The surface this nanobody covers on a bacterial YlxP-like protein is mostly β-strand, bordered by loops and a short stretch of helix. It mixes small hydrophobic patches with threonines, a few basic side chains and several acidic ones.

The target sequence is: MPVGLIEITMRLFGVKSLKEKRSLVRPILAKLRHDFNCAVIESDAQDSHDVFVLSAVTINTSSIEMGITLDNIFKTVEHESSLPCDVTRREIFS

The starting nanobody is: QVQLVESGGGLVQPGGSLRLSCAASGSDFRVNLMGWYRQAPGEQRESVASMFRNGSTYYADSVKGRFTISRDNAKNTVALQMNSLKPEDTAVYYCHAFIRLRGRGYDYWGQGTQVTVSS

Backbone model:
């Protein structure tokens, strides 16, 4: 049974408060929770105005399907945010 | 113990060009985000450009089309090609890196290199 973890780091700009950060990132987290069978949180840099770090975990019955799901999670974050971002951790445990 | 070392600053006439370089040194890390900030006298430090390992980039509006960021992921280096320089670009330029180690993110800064655009 594969378990997947993906960590995505996003570069923010023009954010002046943590309230503004939450307003920007909350829709991204909600979209992931809606579209994927995953648990997702802001997993680091909670006090940063410049960087947003999220981590998502998911399960599947196929390692190939897990890889596709993790890639689609990243593409969703990329499209929803329209901000520079990259995968900073990606693990499939089986 | 990550160290960032900048080079390439100097004095240049308006319309001229400079290339800044920065290298991150240390052991057992991948540099996820590298970039450049600048600070003019009496002003707050501002972001200029940054790039993730996957090539995803950010440029401040004031430098778009004139500055180009590039990086060499194998050497953990970043460069900033600055063309069509203006007096308003005069500042100390700081290399920046954001590195995630064991699930924690850390910001690292260089000591800065002076760029002066003056006739």
């Amino acid at each position: 049974m594969p378990v997947g973890l993906i960590e995505i780091t996003m570069r923010l700009f023009g954010v002046k408060s943590l309230k503004e950060k939450r307003s920007l990132v909350r829709p991204i987290l909600a979209k992931l929770r809606h579209d994927f069978n995953c648990a997702v949180i802001e997993s680091d840099a909670q006090d940063s105005h410049d960087v947003f770090v999220l981590s998502a975990v998911t399960i599947n019955t196929s390692s190939i399907e897990m890889g596709i799901t993790l890639d689609n999670i990243f593409k969703t974050v990329e499209h929803e945010s329209s901000l520079p971002c990259d995968v900073t951790r990606r693990e499939i445990f089986s | 113990q990550v160290q960032l070392v900048e080079s390439g600053g100097g004095l240049v006439q308006p319309g001229g060009s400079l290339r800044l370089s920065c290298a991150a040194s240390g052991s057992d890390f991948r540099v996820n985000l590298m970039g450049w900030y600048r600070q003019a006298p009496g002003e707050q430090r501002e972001s200029v450009a940054s790039m993730f390992r996957n090539g995803s980039t950010y440029y401040a509006d004031s430098v778009k089309g004139r500055f180009t960021i590039s990086r060499d992921n194998a050497k953990n280096t970043v460069a900033l090609q600055m063309n069509s320089l203006k007096p308003e670009d005069t500042a100390v330029y700081y290399c920046h890196a954001f590195i995630r180690l064991r699930g924690r993110g850390y910001d690292y800064w260089g000591q800065g290199t002076q760029v002066t655009v003056s006739s």

Numbering runs sequentially along each chain and follows no antibody scheme. At the start, the binder's CDR2 lies against target T9 to R11 and P84 to D86, CDR3 reaches target E7 and D44, and the framework hydrogen-bonds to target R11. A script picks the replacements, and each mutant is built on and compared with the current lead, the best design so far. Every structure and outcome here is computed, and none has been confirmed by experiment.

The first mutant is N54K+G105K. Binder N54 hydrogen-bonds to target C85 and D86, while the backbone of G105 bonds to target D44. Set against the starting design, its predicted binding is far inferior. No reliable bound arrangement emerges, so there are no new contacts to inspect, and neither lysine can be singled out.

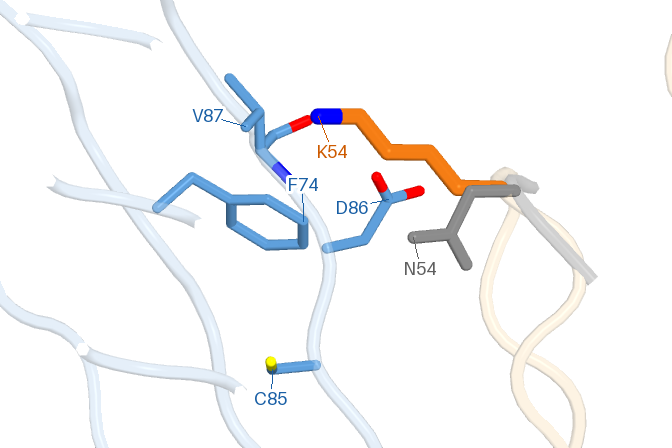
N54K is laid onto the earlier design's pose near target C85 and D86, with the old side chain gray, the new one orange and target residues blue. Throughout, dashed lines are the polar contacts of just the one model drawn; the discussion ignores those that don't recur across predictions.

In S50R+R100Q, binder S50 only grazes target R11, whereas R100 forms salt bridges with target E7 and D44. This sequence is predicted to bind far more loosely, and it has no convincing placement. Glutamine gives up the charge that suits those acids, and an arginine at 50 might repel target R11. Either could be responsible.

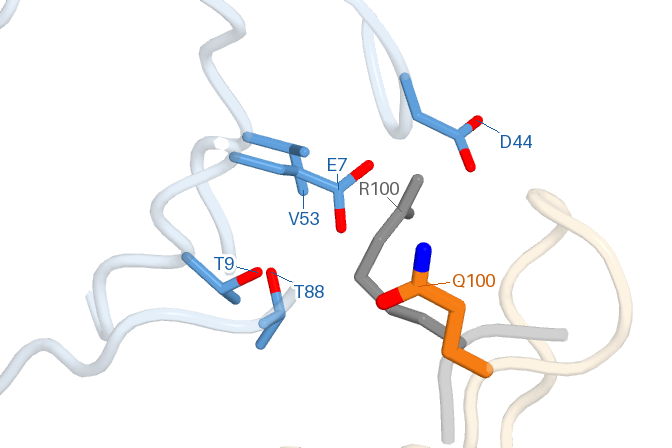
R100Q is overlaid on the earlier pose among target E7, D44, V53 and T88.

S56R replaces a binder serine that rests on target P84 and hydrogen-bonds to the backbone of target C85. With this replacement, affinity is expected to stay about where it is, so the starting design remains the current lead. The arginine reaches the target's helix, lying against F74 and pairing with E78. The binder also shifts, and its F52 loses touch with target M10 and R11, so gains and losses may cancel.

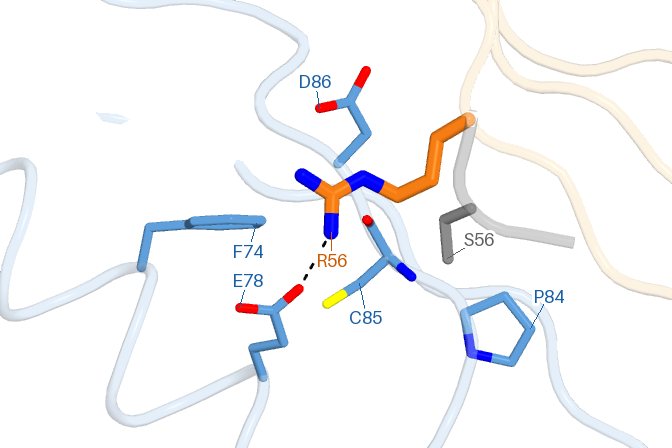
S56R is shown with target F74, E78, P84 and C85.

N32D puts a negative charge on a CDR1 residue that leans on target T88. Modelled binding is better than that of the current lead, and the replacement is kept. Aspartate holds the same contact, so the benefit may come from adjustments elsewhere. Binder R30 now bonds to the backbone of target T88, and binder Y37 and F98 settle against target R11 and A45, respectively, although binder S56 loosens its hold.

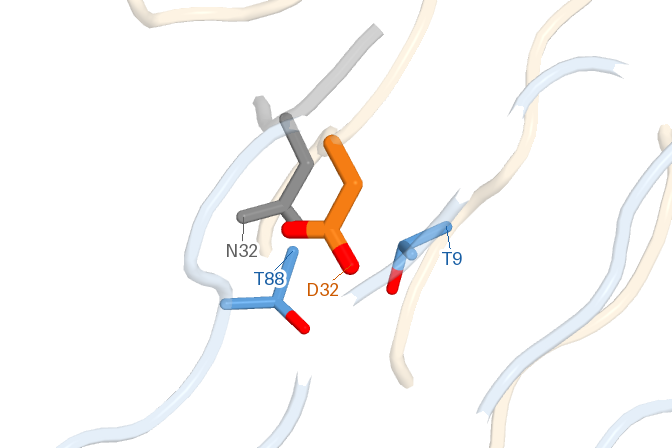
N32D is shown beside target T9 and T88.

R30E+R104L changes that binder R30, along with R104, which merely brushes target D44. Compared with the current lead, the mutant's computed binding is inferior. E30 finds no lasting partner, L104 stays peripheral, and binder R100 loses its links to target T9 and D44. Trading two positive charges for a negative one plausibly suits this acidic area poorly.

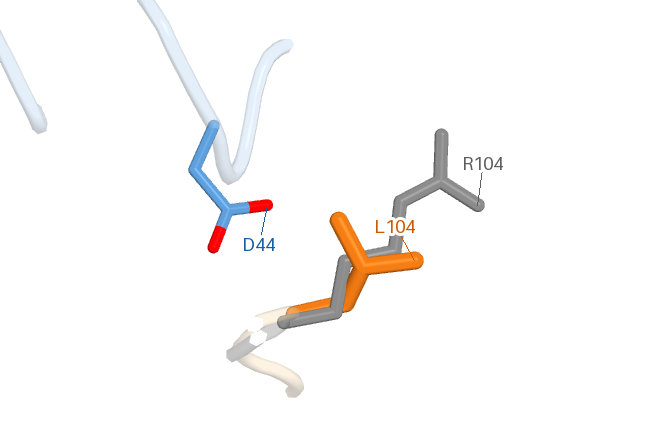
R104L is shown next to target D44.

F52W+S56R alters CDR2, where binder F52 spans target T9 to R11 and P84 to D86, and S56 now hardly reaches target P84 and C85. The sequence is predicted to bind more tightly and becomes the current lead. W52 keeps much of the packing and bonds to the backbone of target T9, as a ring with an NH group can. R56 pairs with target E78 and bonds to the backbone of target C85. S56R alone made little difference earlier, which hints at a role for tryptophan, but the two may work together.

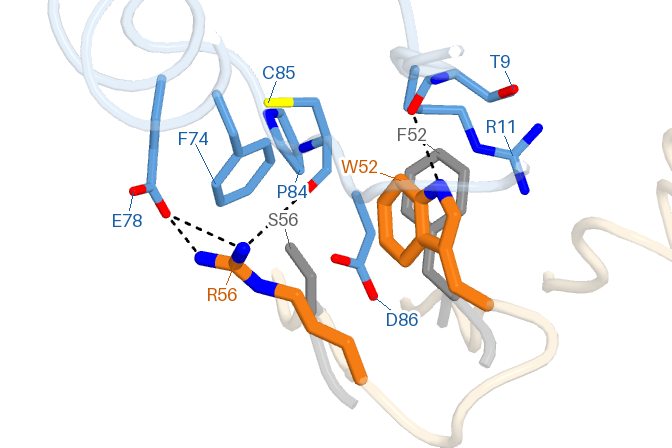
F52W+S56R is shown with target T9, R11, E78 and P84 to D86.

W52Y+Y58V+R104Y exchanges that tryptophan, the binder tyrosine lying on target F13 and P84, and the arginine skimming target D44. After these replacements, predicted affinity drops sharply, and the complex cannot be modelled with confidence. Shrinking two aromatic side chains probably removes useful packing, though the three effects cannot be separated.

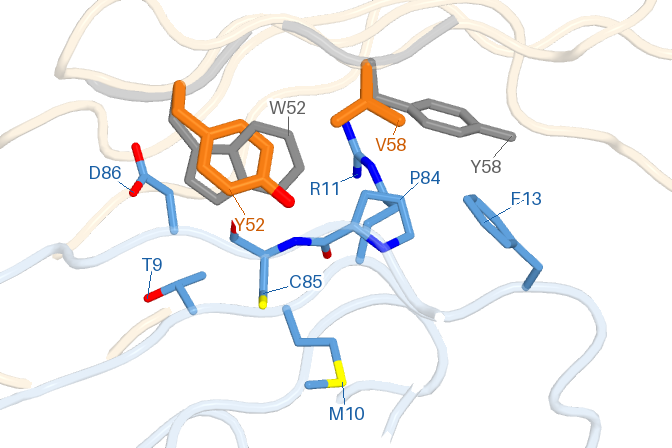
W52Y+Y58V is laid onto the earlier pose near target T9, R11, F13 and P84.

Y58F+R100K involves the same binder ring on target F13 and P84, plus the arginine bridging target E7 and D44. Predicted binding is better than that of the current lead, and both replacements carry forward. F58 and K100 preserve those contacts, suggesting that a ring and a positive charge are what these sites need. The gain may be indirect, since binder R30 picks up a salt bridge to target E7 and binder Y37 a hydrogen bond to target D50.

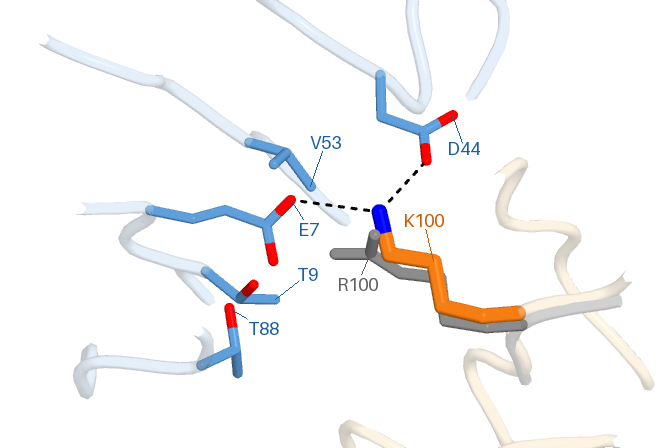
R100K is shown among target E7, T9, D44 and V53.

In S50Y+F58N, binder S50 starts out hydrogen-bonded to target R11, and F58 covers target F13 and P84. Against the current lead, modelled binding is far inferior. Y50 lies against target R11 and P84, but N58 leaves target F13 and scarcely meets P84. Binder W52 also loses its bond to the target backbone. The missing ring at 58 and added bulk at 50 are both plausible causes.

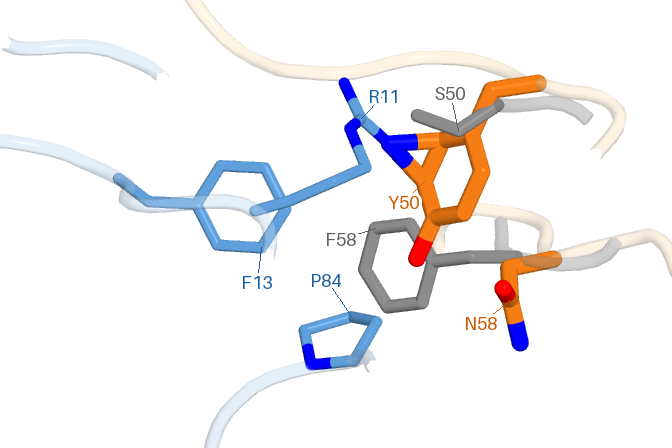
S50Y+F58N is shown with target R11, F13 and P84.

Next is N54Y+R56K+D107E. Binder N54 by now only skims target D86 and V87, R56 engages target E78, C85 and D86, and binder D107 bonds to target S48 near the like-charged target D50. This sequence is expected to bind more tightly and takes over as the current lead. Y54 rests on target V87 and T88, while K56 and E107 retain their predecessors' partners. Binder R53 gains packing and a backbone bond at target T88. Fuller coverage of this strand may explain the gain, though no replacement is tested alone.

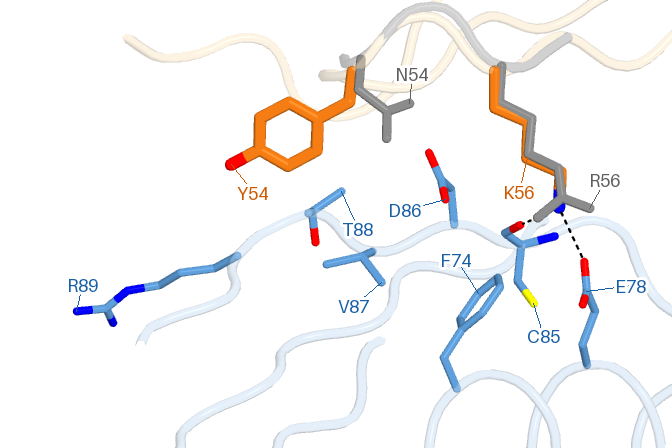
N54Y+R56K is shown with target E78 and C85 to T88.

R53W replaces the binder arginine that has just engaged target T88. With tryptophan there, affinity is predicted to decrease. W53 makes no stable contact, and binder R30 swaps its salt bridge with target E7 for a bond to the backbone of target T88. A rigid ring apparently cannot stand in for arginine's flexible, hydrogen-bonding arm.

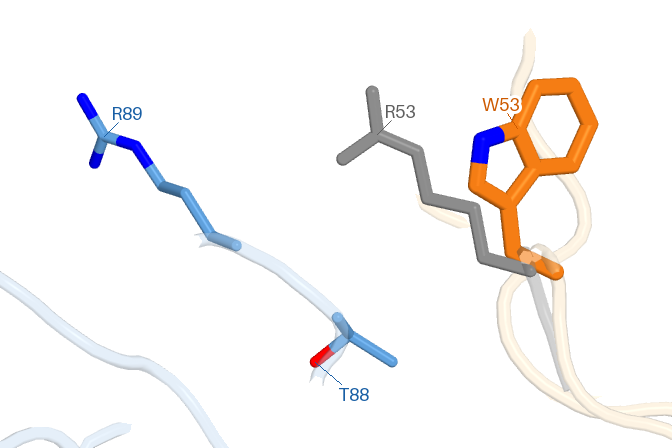
R53W is shown beside target T88 and R89.

D32H+K56Y changes binder D32, which touches target T88 close to E7, and binder K56, which links target E78 with the C85 backbone. Computed binding is far worse than that of the current lead, with no dependable structure. Losing the lysine's salt bridge could matter, as could undoing the aspartate that helped earlier.

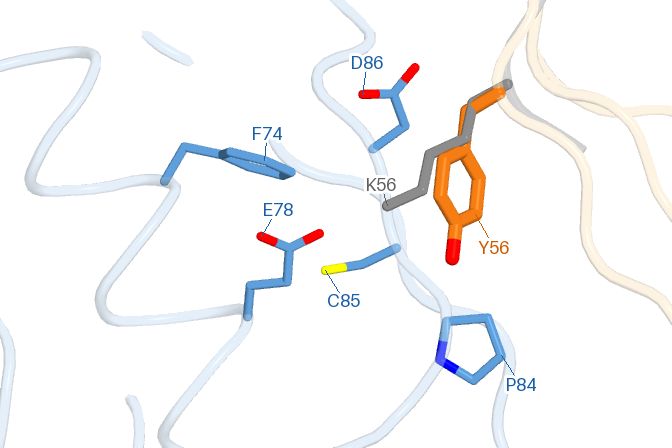
K56Y is overlaid on the earlier pose near target F74, E78 and C85.

W52N+K56D replaces the same lysine and the binder tryptophan that straddles the target strands carrying T9 and C85. Set beside the current lead, the mutant is far inferior in predicted binding, and its position on the target is uncertain. Asparagine probably cannot cover the tryptophan's footprint, and aspartate would bring a negative charge near target E78 and D86.

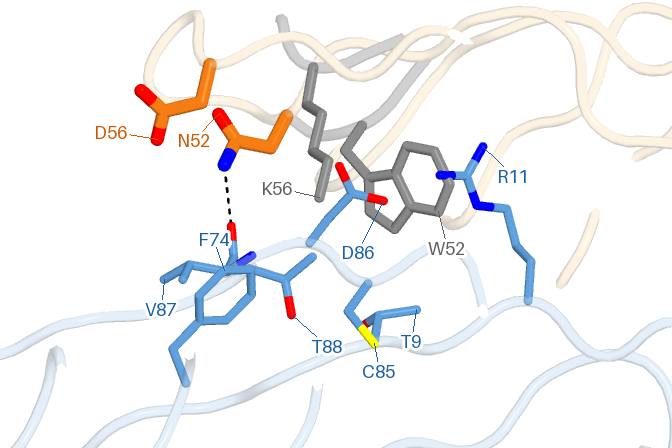
W52N+K56D is shown with target T9, R11, C85 and D86.

In D32T+F98W, binder D32 sits against target T88, and F98 fits against target D44, A45, V51 and V53. The sequence is predicted to bind far more loosely and yields no trustworthy complex. The patch under F98 may be too tight for tryptophan, but the change at 32 could equally be responsible.

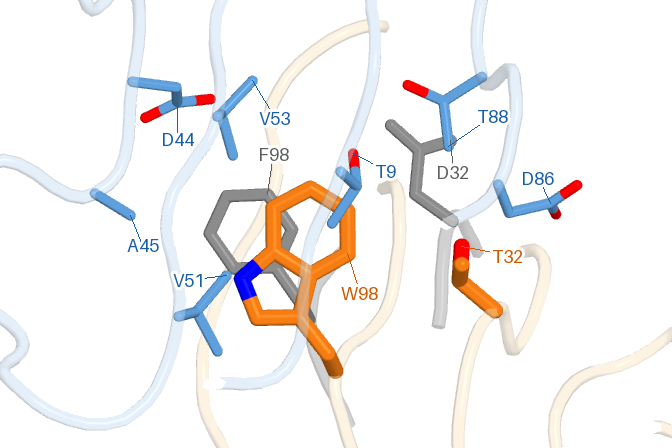
D32T+F98W is shown with target D44, A45, V51, V53 and T88.

G105D adds a side chain where the binder's backbone hydrogen-bonds to target D44. With this single replacement, expected affinity falls steeply, and no clear binding mode remains. Repulsion from target D44 is a likely factor. The earlier mutant carrying lysine here also fared badly, so the loop may need glycine's small size or flexibility.

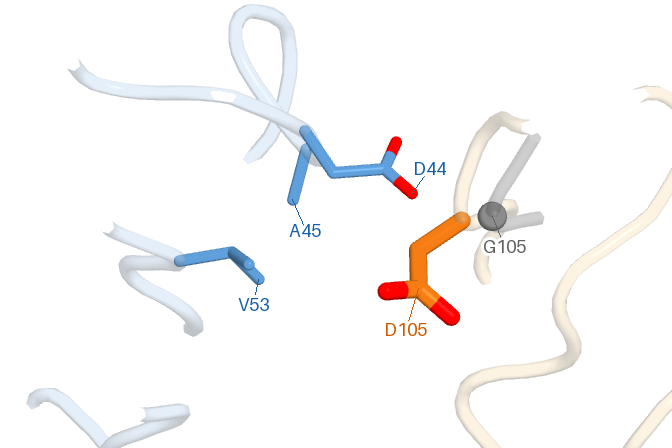
G105D is shown near target D44, A45 and V53.

L33M+R53S changes binder L33, which touches target R11, and R53, which holds target T88. Modelled binding is far worse than that of the current lead. M33 still meets target R11, but S53 has no consistent partner. Contacts around target R11 rearrange, and binder R30 loses its bridge to target E7. As with R53W, removing the arginine may be costly, although methionine could contribute.

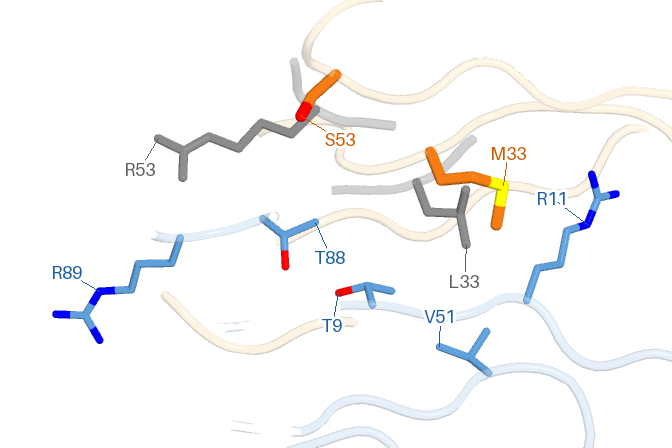
L33M+R53S is shown with target R11, V51 and T88.

K100A+G105Q replaces the binder lysine paired with target E7 and D44, and the glycine whose backbone also bonds to D44. Compared with the current lead, predicted binding is far inferior, and the nanobody has no well-defined placement. Disturbing both links to target D44 at once is a plausible reason, in keeping with earlier mutants at these positions.

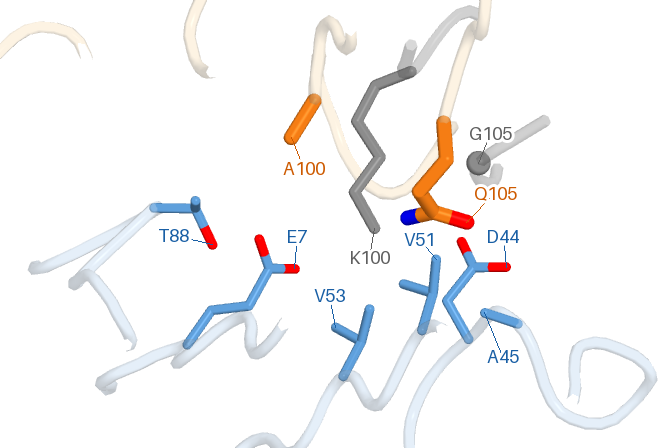
K100A+G105Q is shown with target E7, D44, A45 and V53.

The best design overall carries N32D+F52W+N54Y+S56K+Y58F+R100K+D107E. It is predicted to bind far better than the start, and its interface is modelled with confidence.

Its sequence is: QVQLVESGGGLVQPGGSLRLSCAASGSDFRVDLMGWYRQAPGEQRESVASMWRYGKTFYADSVKGRFTISRDNAKNTVALQMNSLKPEDTAVYYCHAFIKLRGRGYEYWGQGTQVTVSS

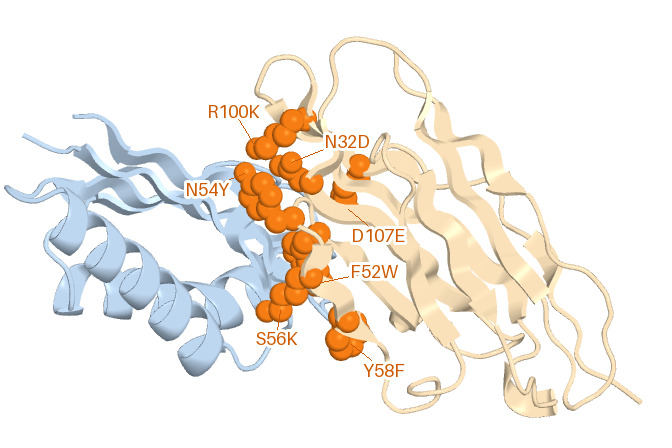
The whole final complex is shown with the target pale blue, the binder pale orange and side chains that differ from the start as orange spheres.

For this target, the predictions favor aromatic rings across the strands, with positive charges reaching the surrounding acids. In the binder's CDR2, that means tryptophan at 52 to span two strands and bond to the backbone of target T9, tyrosine at 54 over target V87 and T88, and phenylalanine at 58 on target F13 and P84. Arginine at 53 holds target T88, and a long basic side chain at 56 reaches target E78. In CDR3, they favor phenylalanine at 98, a positive charge at 100 for target E7 and D44, and glycine at 105. In CDR1, aspartate is preferred to asparagine at 32, and R30 offers target E7 another partner. Binder L33, Y37, S50 and H96 surround target R11.

The predictions argue against shrinking the rings at binder 52 and 58, adding bulk at 50, 98 or 105, and removing the positive charges at 30, 53, 56 or 100. The preferences at 32, 53 and 105 have the most direct support, because single replacements isolate them. The rest are inferred mainly from replacements made together.